The starting design is an 82-residue minibinder that lays its first strand alongside a strand of its target, an anti-sigma-factor antagonist from Methanoregulaceae. Every structure and binding outcome here is a computed prediction, and none comes from an experiment.

Target sequence: MDLPETTFTLTVAKHDTAAILSVKGRIDATTAGEFEGAINSHIGMGERQIILDLSGLAYISSGGLRVLLATAKKLHSNGDRFVLCGLSVEVQKVMNLAGFTTIFSIYATVSDALAAVSSPK

Starting binder sequence: SIQRYTIYRRFPYKGRVKHLTIDAEVEGDKVKAKVRYANKKNISLKSETVEARAERDGDKIKFTLEIEIDGEKVPIPIELLN

Folding the sequences together gives this model.
Amino acid sequence: MDLPETTFTLTVAKHDTAAILSVKGRIDATTAGEFEGAINSHIGMGERQIILDLSGLAYISSGGLRVLLATAKKLHSNGDRFVLCGLSVEVQKVMNLAGFTTIFSIYATVSDALAAVSSPK
Amino acid sequence: SIQRYTIYRRFPYKGRVKHLTIDAEVEGDKVKAKVRYANKKNISLKSETVEARAERDGDKIKFTLEIEIDGEKVPIPIELLN
Repeated sequence: MDLPETTFTLTVAKHDTAAILSVKGRIDATTAGEFEGAINSHIGMGERQIILDLSGLAYISSGGLRVLLATAKKLHSNGDRFVLCGLSVEVQKVMNLAGFTTIFSIYATVSDALAAVSSPK
Repeated sequence: SIQRYTIYRRFPYKGRVKHLTIDAEVEGDKVKAKVRYANKKNISLKSETVEARAERDGDKIKFTLEIEIDGEKVPIPIELLN
């Protein structure tokens, strides 16, 4: 069966010099490509700071983690910022086990992330 | 002032998966949205403009778009960061 029933939403809102990307649903084998495509559509559109809000994320696969790494590498190579926020306990455990929590700046909330990226260096 | 959002939505409908790209403009409680949906190859099959009224609830903006699929109105609830 090639038609999964899962709803997946990515919302992009611009806030000053940052873009807030909010995910609802799952990032798994069936949605990781759509997630990557949507993120890439907004990288380089004048935003130098990307905040990824994962508070609505129920699950992230290894493919989803690879998208996060690729996004971070792309933004970092341009001197841009990429921060995460709103991770559930379960998602944070997965990221800890994969060694990702030392790579990303992670905040509790969107507000905390916005405050952090609004600071001068 | 007008708040602008792009929403990528993937949802099940009658045994198939629909993909929507929604460009929404929110001014006060008024929503104007251009809805495009496509097949899995991202070929646009339909485009329509839909209006709605938003409810603001703390840090969230909520509204429902009524889109027409195969002659049937389908409600699409949307929640955005205010």

Binder Thr6, Tyr8 and Arg10 form backbone hydrogen bonds with target Val12, Leu10 and Phe8, respectively. Their side chains reach toward a target helix carrying Glu34, Ala38 and His42. Binder Tyr5 and Leu80 rest against target Thr11, and binder Leu81 meets target Ile20. Each round makes one or more swaps in the parent, the best binder so far.

The first round changes threonine 6 to isoleucine, and the variant is expected to be a much weaker binder. Threonine pairs with target Val12 and leans on target His42, whereas the variant has no reliable placement. Isoleucine could make the same backbone bonds, so the loss may lie in trading a small polar side chain for a larger, greasy one.

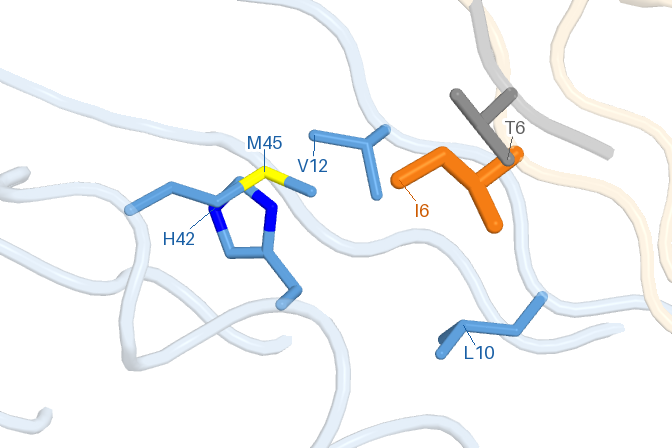
Threonine 6 to isoleucine near target Leu10, Val12 and His42, with the old side chain gray, the new one orange and target residues blue. Each close-up shows one of several predicted models, with close polar atoms joined by dashes; the text counts only contacts that most of the models share.

Swapping lysine 14 to arginine gives a design that outperforms the parent in silico. Neither residue holds a steady contact with the target from this loop, so the interface offers no direct explanation. Arg14 is carried forward.

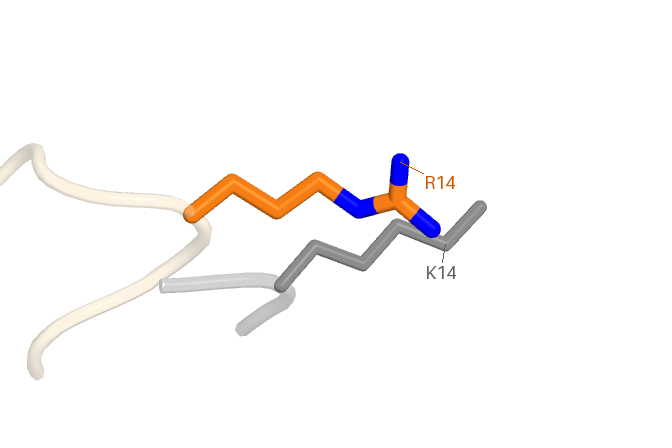
Lysine 14 to arginine, with no target residue close enough to draw.

Next door, tyrosine 13 to tryptophan is predicted to weaken binding sharply. The tyrosine has no lasting contact with the target, yet with the larger ring the complex becomes uncertain. The contacts do not reveal why, and the tyrosine stays.

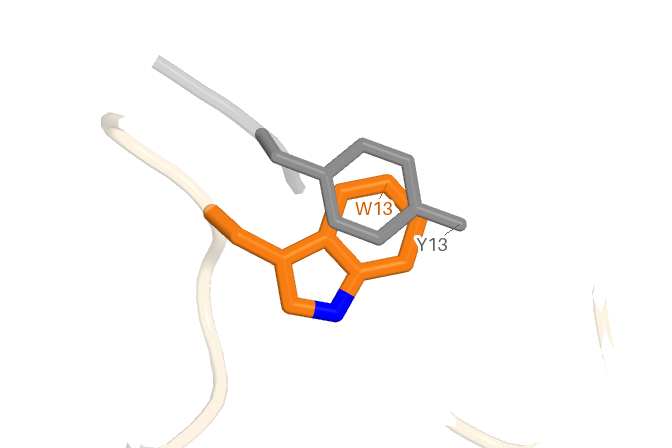
Tyrosine 13 to tryptophan, laid onto the parent's pose, with no target residue near enough to show.

Arginine 9 to glutamine comes paired with phenylalanine 11 to histidine, and the pair badly underperforms in silico. Glutamine lies against target Thr6 and Thr9 but lacks arginine's hydrogen bond to the latter. Histidine meets target Pro4, where phenylalanine only grazed target Thr7. Farther away, binder Leu81 loses target Val110. The new packing apparently fails to repay these losses, though neither swap can be blamed alone.

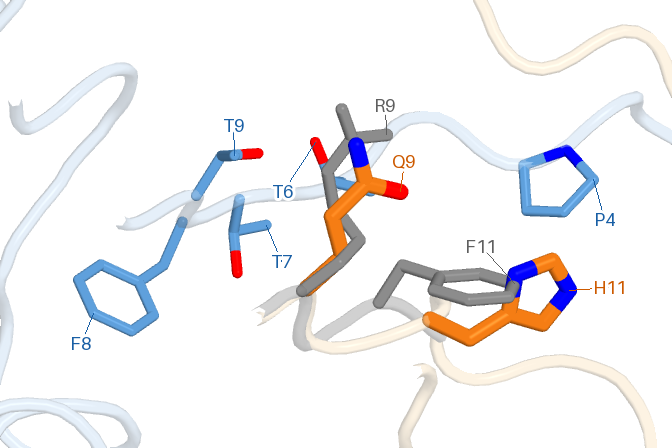
Arginine 9 to glutamine and phenylalanine 11 to histidine, beside target Pro4, Thr6, Thr7 and Thr9.

With tyrosine 8 to phenylalanine and arginine 10 to serine, the design is expected to bind far more weakly. In the parent, Tyr8 nestles against target Leu10, Ala38 and His42, hydrogen bonding to the histidine. Binder Arg10 covers target Phe8, forms a salt bridge with target Glu34 and bonds to the target backbone at Thr6 and Thr30. The swaps remove both a hydroxyl and a long charged arm, which may be why no convincing pose remains.

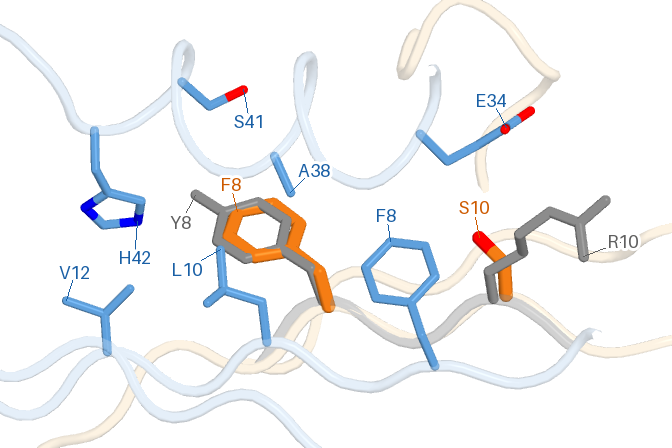
Tyrosine 8 to phenylalanine and arginine 10 to serine, laid onto the parent's pose near target Phe8, Leu10, Glu34 and His42.

Another round takes arginine 4 to alanine and arginine 9 to proline, and computed binding falls steeply. Binder Arg4 only brushes the target, while Arg9 hydrogen bonds to target Thr9 from the middle of the paired strand. The variant cannot be placed with confidence. Proline lacks a backbone NH and distorts strands, making it the likelier cause, although it is not tested alone.

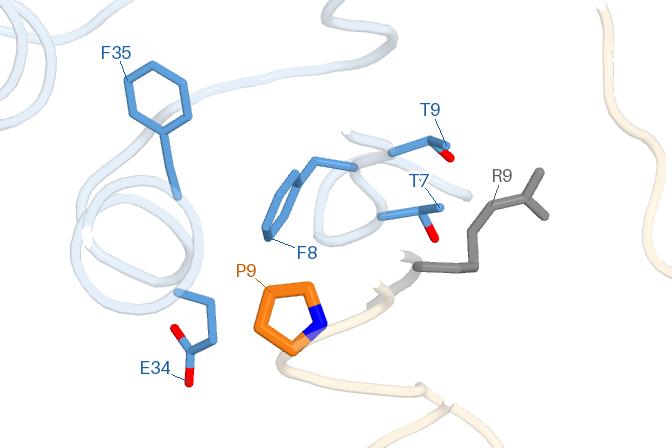
Arginine 9 to proline, laid onto the parent's pose beside target Thr7, Phe8 and Thr9.

On the binder's seventh strand, leucine 80 to valine and leucine 81 to glutamate make for a much weaker predicted binder. Valine keeps the contact with target Thr11. Glutamate, however, gives up leucine's packing against target Ile20 and Val110 and sits close to target Asp53. Lost hydrophobic contact and repulsion between negative charges plausibly both contribute.

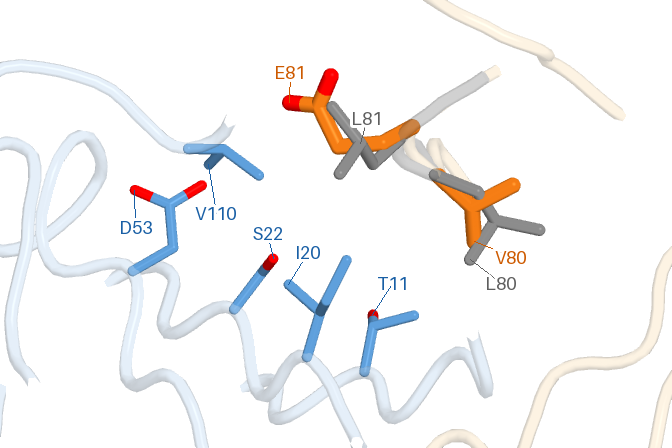
Leucine 80 to valine and leucine 81 to glutamate, among target Thr11, Ile20, Asp53 and Val110.

Changing arginine 9 to histidine along with isoleucine 78 to leucine yields what is expected to be a stronger binder. Histidine preserves the hydrogen bond to target Thr9, though not arginine's packing there. Leucine lightly touches the same threonine, where isoleucine had no steady contact. These small differences do not say which swap helps, and both enter the parent.

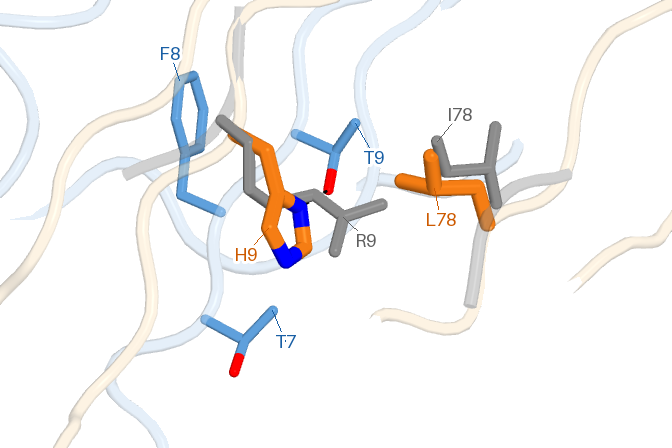
Arginine 9 to histidine and isoleucine 78 to leucine, beside target Thr7, Phe8 and Thr9.

Arginine 10 to lysine leaves predicted binding about level. Lysine keeps the backbone pairing and packing with target Phe8 and hydrogen bonds to the backbone of target Thr30. It loses the salt bridge to target Glu34 and the contacts with target Thr6 and Thr31. A long, positive side chain thus seems to suffice even without that bridge. With nothing gained, the parent retains arginine.

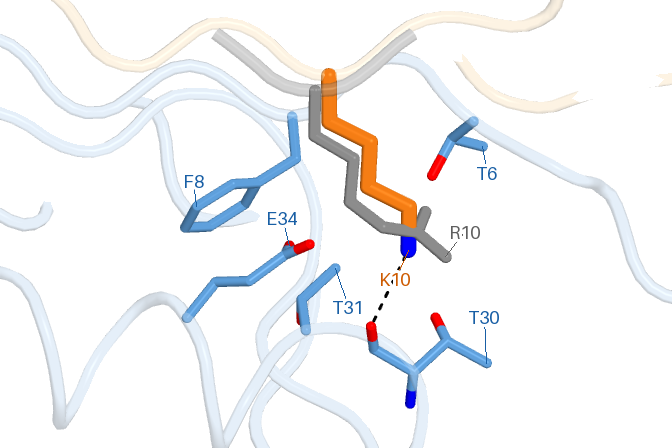
Arginine 10 to lysine, surrounded by target Thr6, Phe8, Thr30, Thr31 and Glu34.

A variant combining arginine 10 to glutamate with phenylalanine 11 to lysine underperforms by a wide margin in silico. No dependable binding mode emerges. The phenylalanine only skims target Thr7, but the arginine pairs with target Glu34, which a glutamate would probably repel. Charge reversal is the natural suspect, though losing the aromatic ring may also matter.

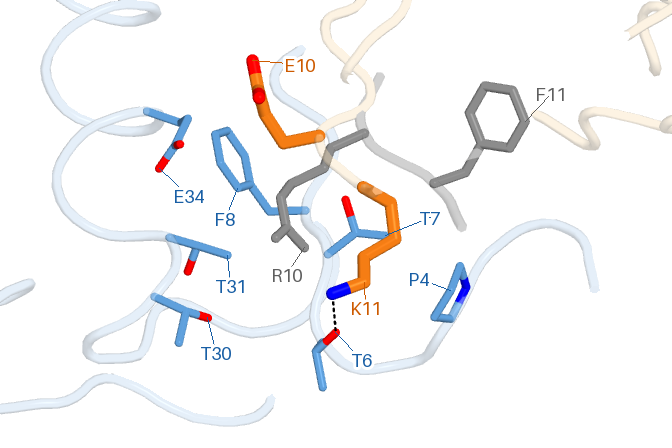
Arginine 10 to glutamate and phenylalanine 11 to lysine, near target Thr7, Phe8 and Glu34.

The next swaps, isoleucine 7 to valine and arginine 10 to tryptophan, are expected to weaken binding greatly. Valine settles against target Thr11, which isoleucine only brushed. Tryptophan still covers target Phe8 and Glu34, but the salt bridge and hydrogen bonds at this position vanish. The whole binder shifts: its Tyr8 gains target Val12, its Tyr5 leaves target Thr11, and its Glu79 loses a salt bridge to target Lys24. Bulk appears to be a poor substitute for arginine's polar contacts.

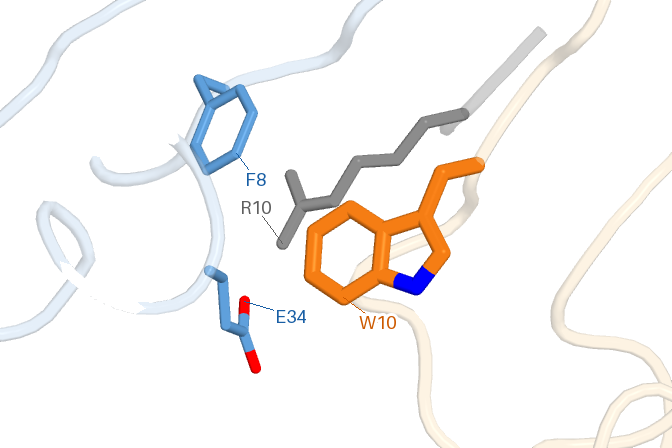
Arginine 10 to tryptophan at target Phe8 and Glu34, with the parent laid onto the new pose.

Threonine 6 to valine, together with glutamate 79 to aspartate, falls far behind the parent in silico. The binder adopts a different pose, in which valine merely grazes target Val12, Ala13 and Lys14 without threonine's backbone pairing. The shorter aspartate makes no bridge to target Lys24. Both swaps look conservative, but either could be responsible.

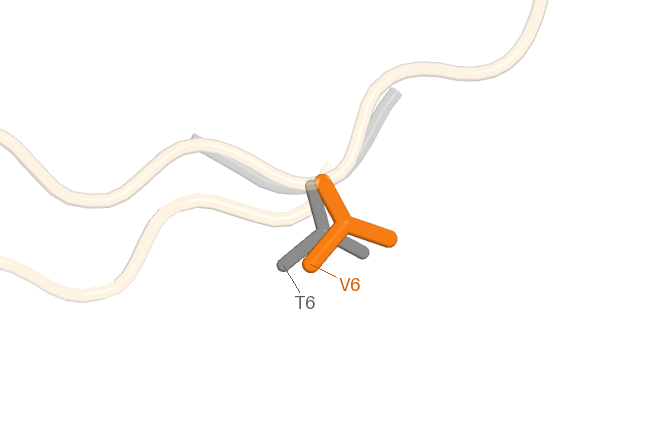
Threonine 6 to valine, with the parent laid onto the new pose and no target residue close enough to draw.

After proline 12 to isoleucine and glutamate 55 to valine, the design is expected to bind more strongly. Proline rests on target Pro4 and Thr6, whereas isoleucine lies against target Thr7 and forms a backbone hydrogen bond with target Glu5. Nearby, binder His9 now meets target Thr6, and binder Arg10 trades its bond to that residue for backbone bonds with target Thr7. Replacing proline restores a backbone NH and probably lets the strand pairing extend. Binder position 55 has no steady target contact before or after, though an indirect effect is possible. Both swaps are kept.

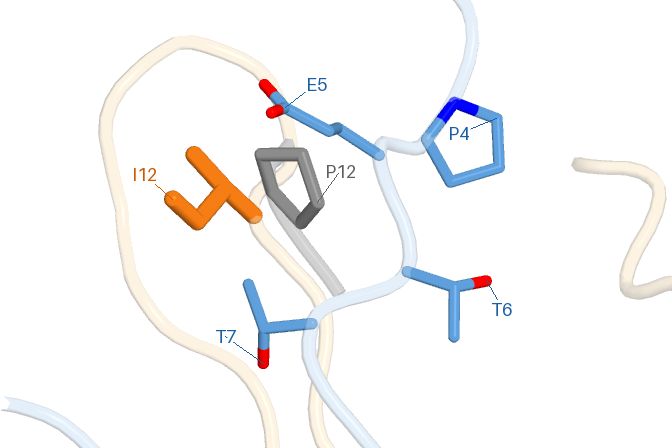
Proline 12 to isoleucine, alongside target Pro4, Glu5, Thr6 and Thr7.

A round of threonine 6 to tyrosine and tyrosine 8 to valine underperforms this parent in silico. Both positions keep their backbone pairing, and the new tyrosine leans on target Val12. Valine, though, reaches only target Ala38, where the old ring also covered target Leu10 and Ser41. Binder Glu79 loses its salt bridge too. A ring at position 6 does not seem to make up for these losses.

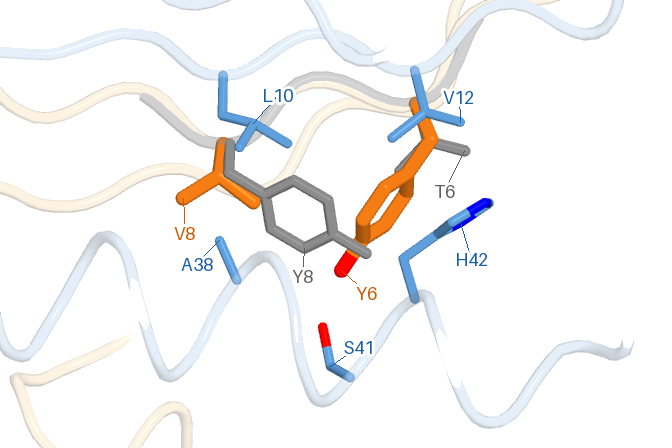
Threonine 6 to tyrosine and tyrosine 8 to valine, near target Leu10, Val12, Ala38 and Ser41.

Isoleucine 7 to tryptophan with tyrosine 8 to isoleucine produces a far weaker binder by prediction. The parent's Ile7 lightly touches target Thr9 through Thr11, and its Tyr8 spans the target's strand and helix. The variant finds no trustworthy fit, perhaps through crowding by tryptophan, loss of the tyrosine ring, or both.

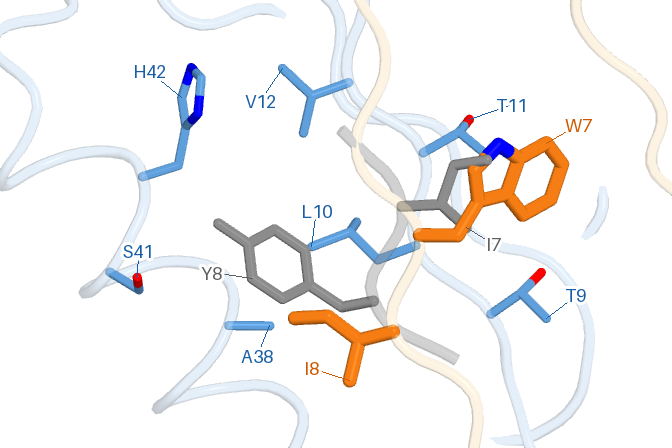
Isoleucine 7 to tryptophan and tyrosine 8 to isoleucine, beside target Thr9, Leu10, Thr11 and Ala38.

Swapping tyrosine 13 to alanine brings a large drop in modelled binding. In the current parent, this tyrosine lies against target Asp2 and Pro4. Alanine holds neither, and binder Ile76 also loses target Pro4. The ring appears to support a small cluster around the target's N-terminus, although the earlier tryptophan result suggests that size alone is not enough.

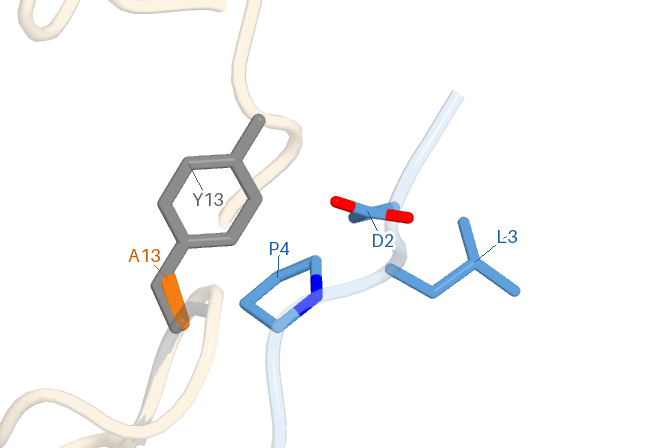
Tyrosine 13 to alanine, next to target Asp2, Leu3 and Pro4.

With isoleucine 12 to leucine and arginine 14 to lysine, the variant is expected to be a weaker binder. Leucine only brushes target Thr6, losing the backbone bond to target Glu5 and the packing against target Thr7. Lysine lacks the salt bridge that arginine now makes with target Asp2. Binder His9 and Arg10 also give up their recent gains, so the extended pairing seems to come undone. The two effects cannot be separated here, and the parent stands.

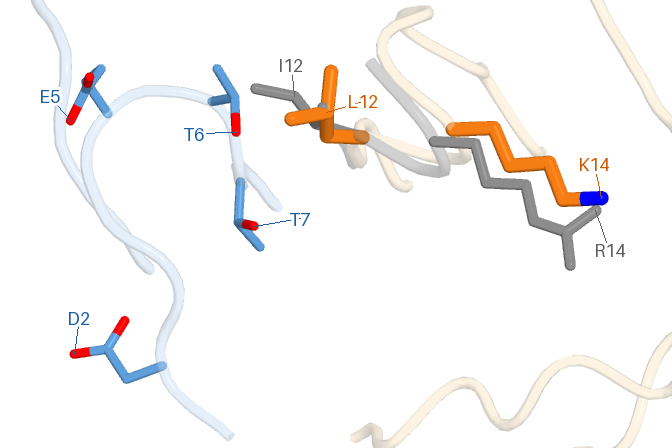
Isoleucine 12 to leucine and arginine 14 to lysine, near target Asp2, Glu5, Thr6 and Thr7.

The best design overall carries arginine 9 to histidine, proline 12 to isoleucine, lysine 14 to arginine, glutamate 55 to valine and isoleucine 78 to leucine. It far outperforms the starting design in silico, and its interface is predicted with confidence.

Final binder sequence: SIQRYTIYHRFIYRGRVKHLTIDAEVEGDKVKAKVRYANKKNISLKSETVEARAVRDGDKIKFTLEIEIDGEKVPIPLELLN

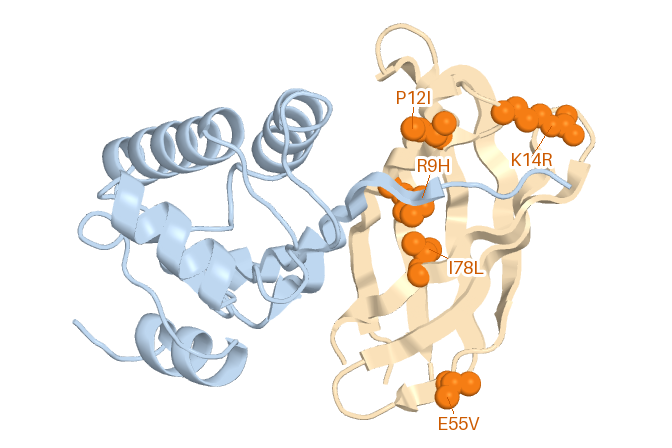
The whole final complex, with the target pale blue, the binder pale orange and side chains that differ from the start as orange spheres.

Against this target, the predictions favor a long, proline-free binder strand whose positions 6, 8, 10 and 12 pair with the target backbone from Val12 to Glu5. Along it, they prefer threonine at 6, tyrosine at 8 to span target Leu10 and Ala38, and a side chain at 9 that hydrogen bonds to target Thr9. Binder position 10 suits arginine or lysine, lying over target Phe8 near the acidic target Glu34. Binder Ile12, Tyr13 and Arg14 carry the interface toward the target's N-terminus, with a ring against its Pro4 and a positive charge at its Asp2.

On the binder's seventh strand, the predictions favor Glu79 reaching target Lys24, and leucines at 80 and 81 covering target Thr11, Ile20 and Val110. They disfavor isoleucine at binder position 6, and alanine or tryptophan at 13. Less certainly, since the evidence comes from paired swaps, they also argue against replacing the binder's Tyr8, putting a small, acidic or bulky aromatic residue at 10, or setting a negative charge at 81 beside target Asp53.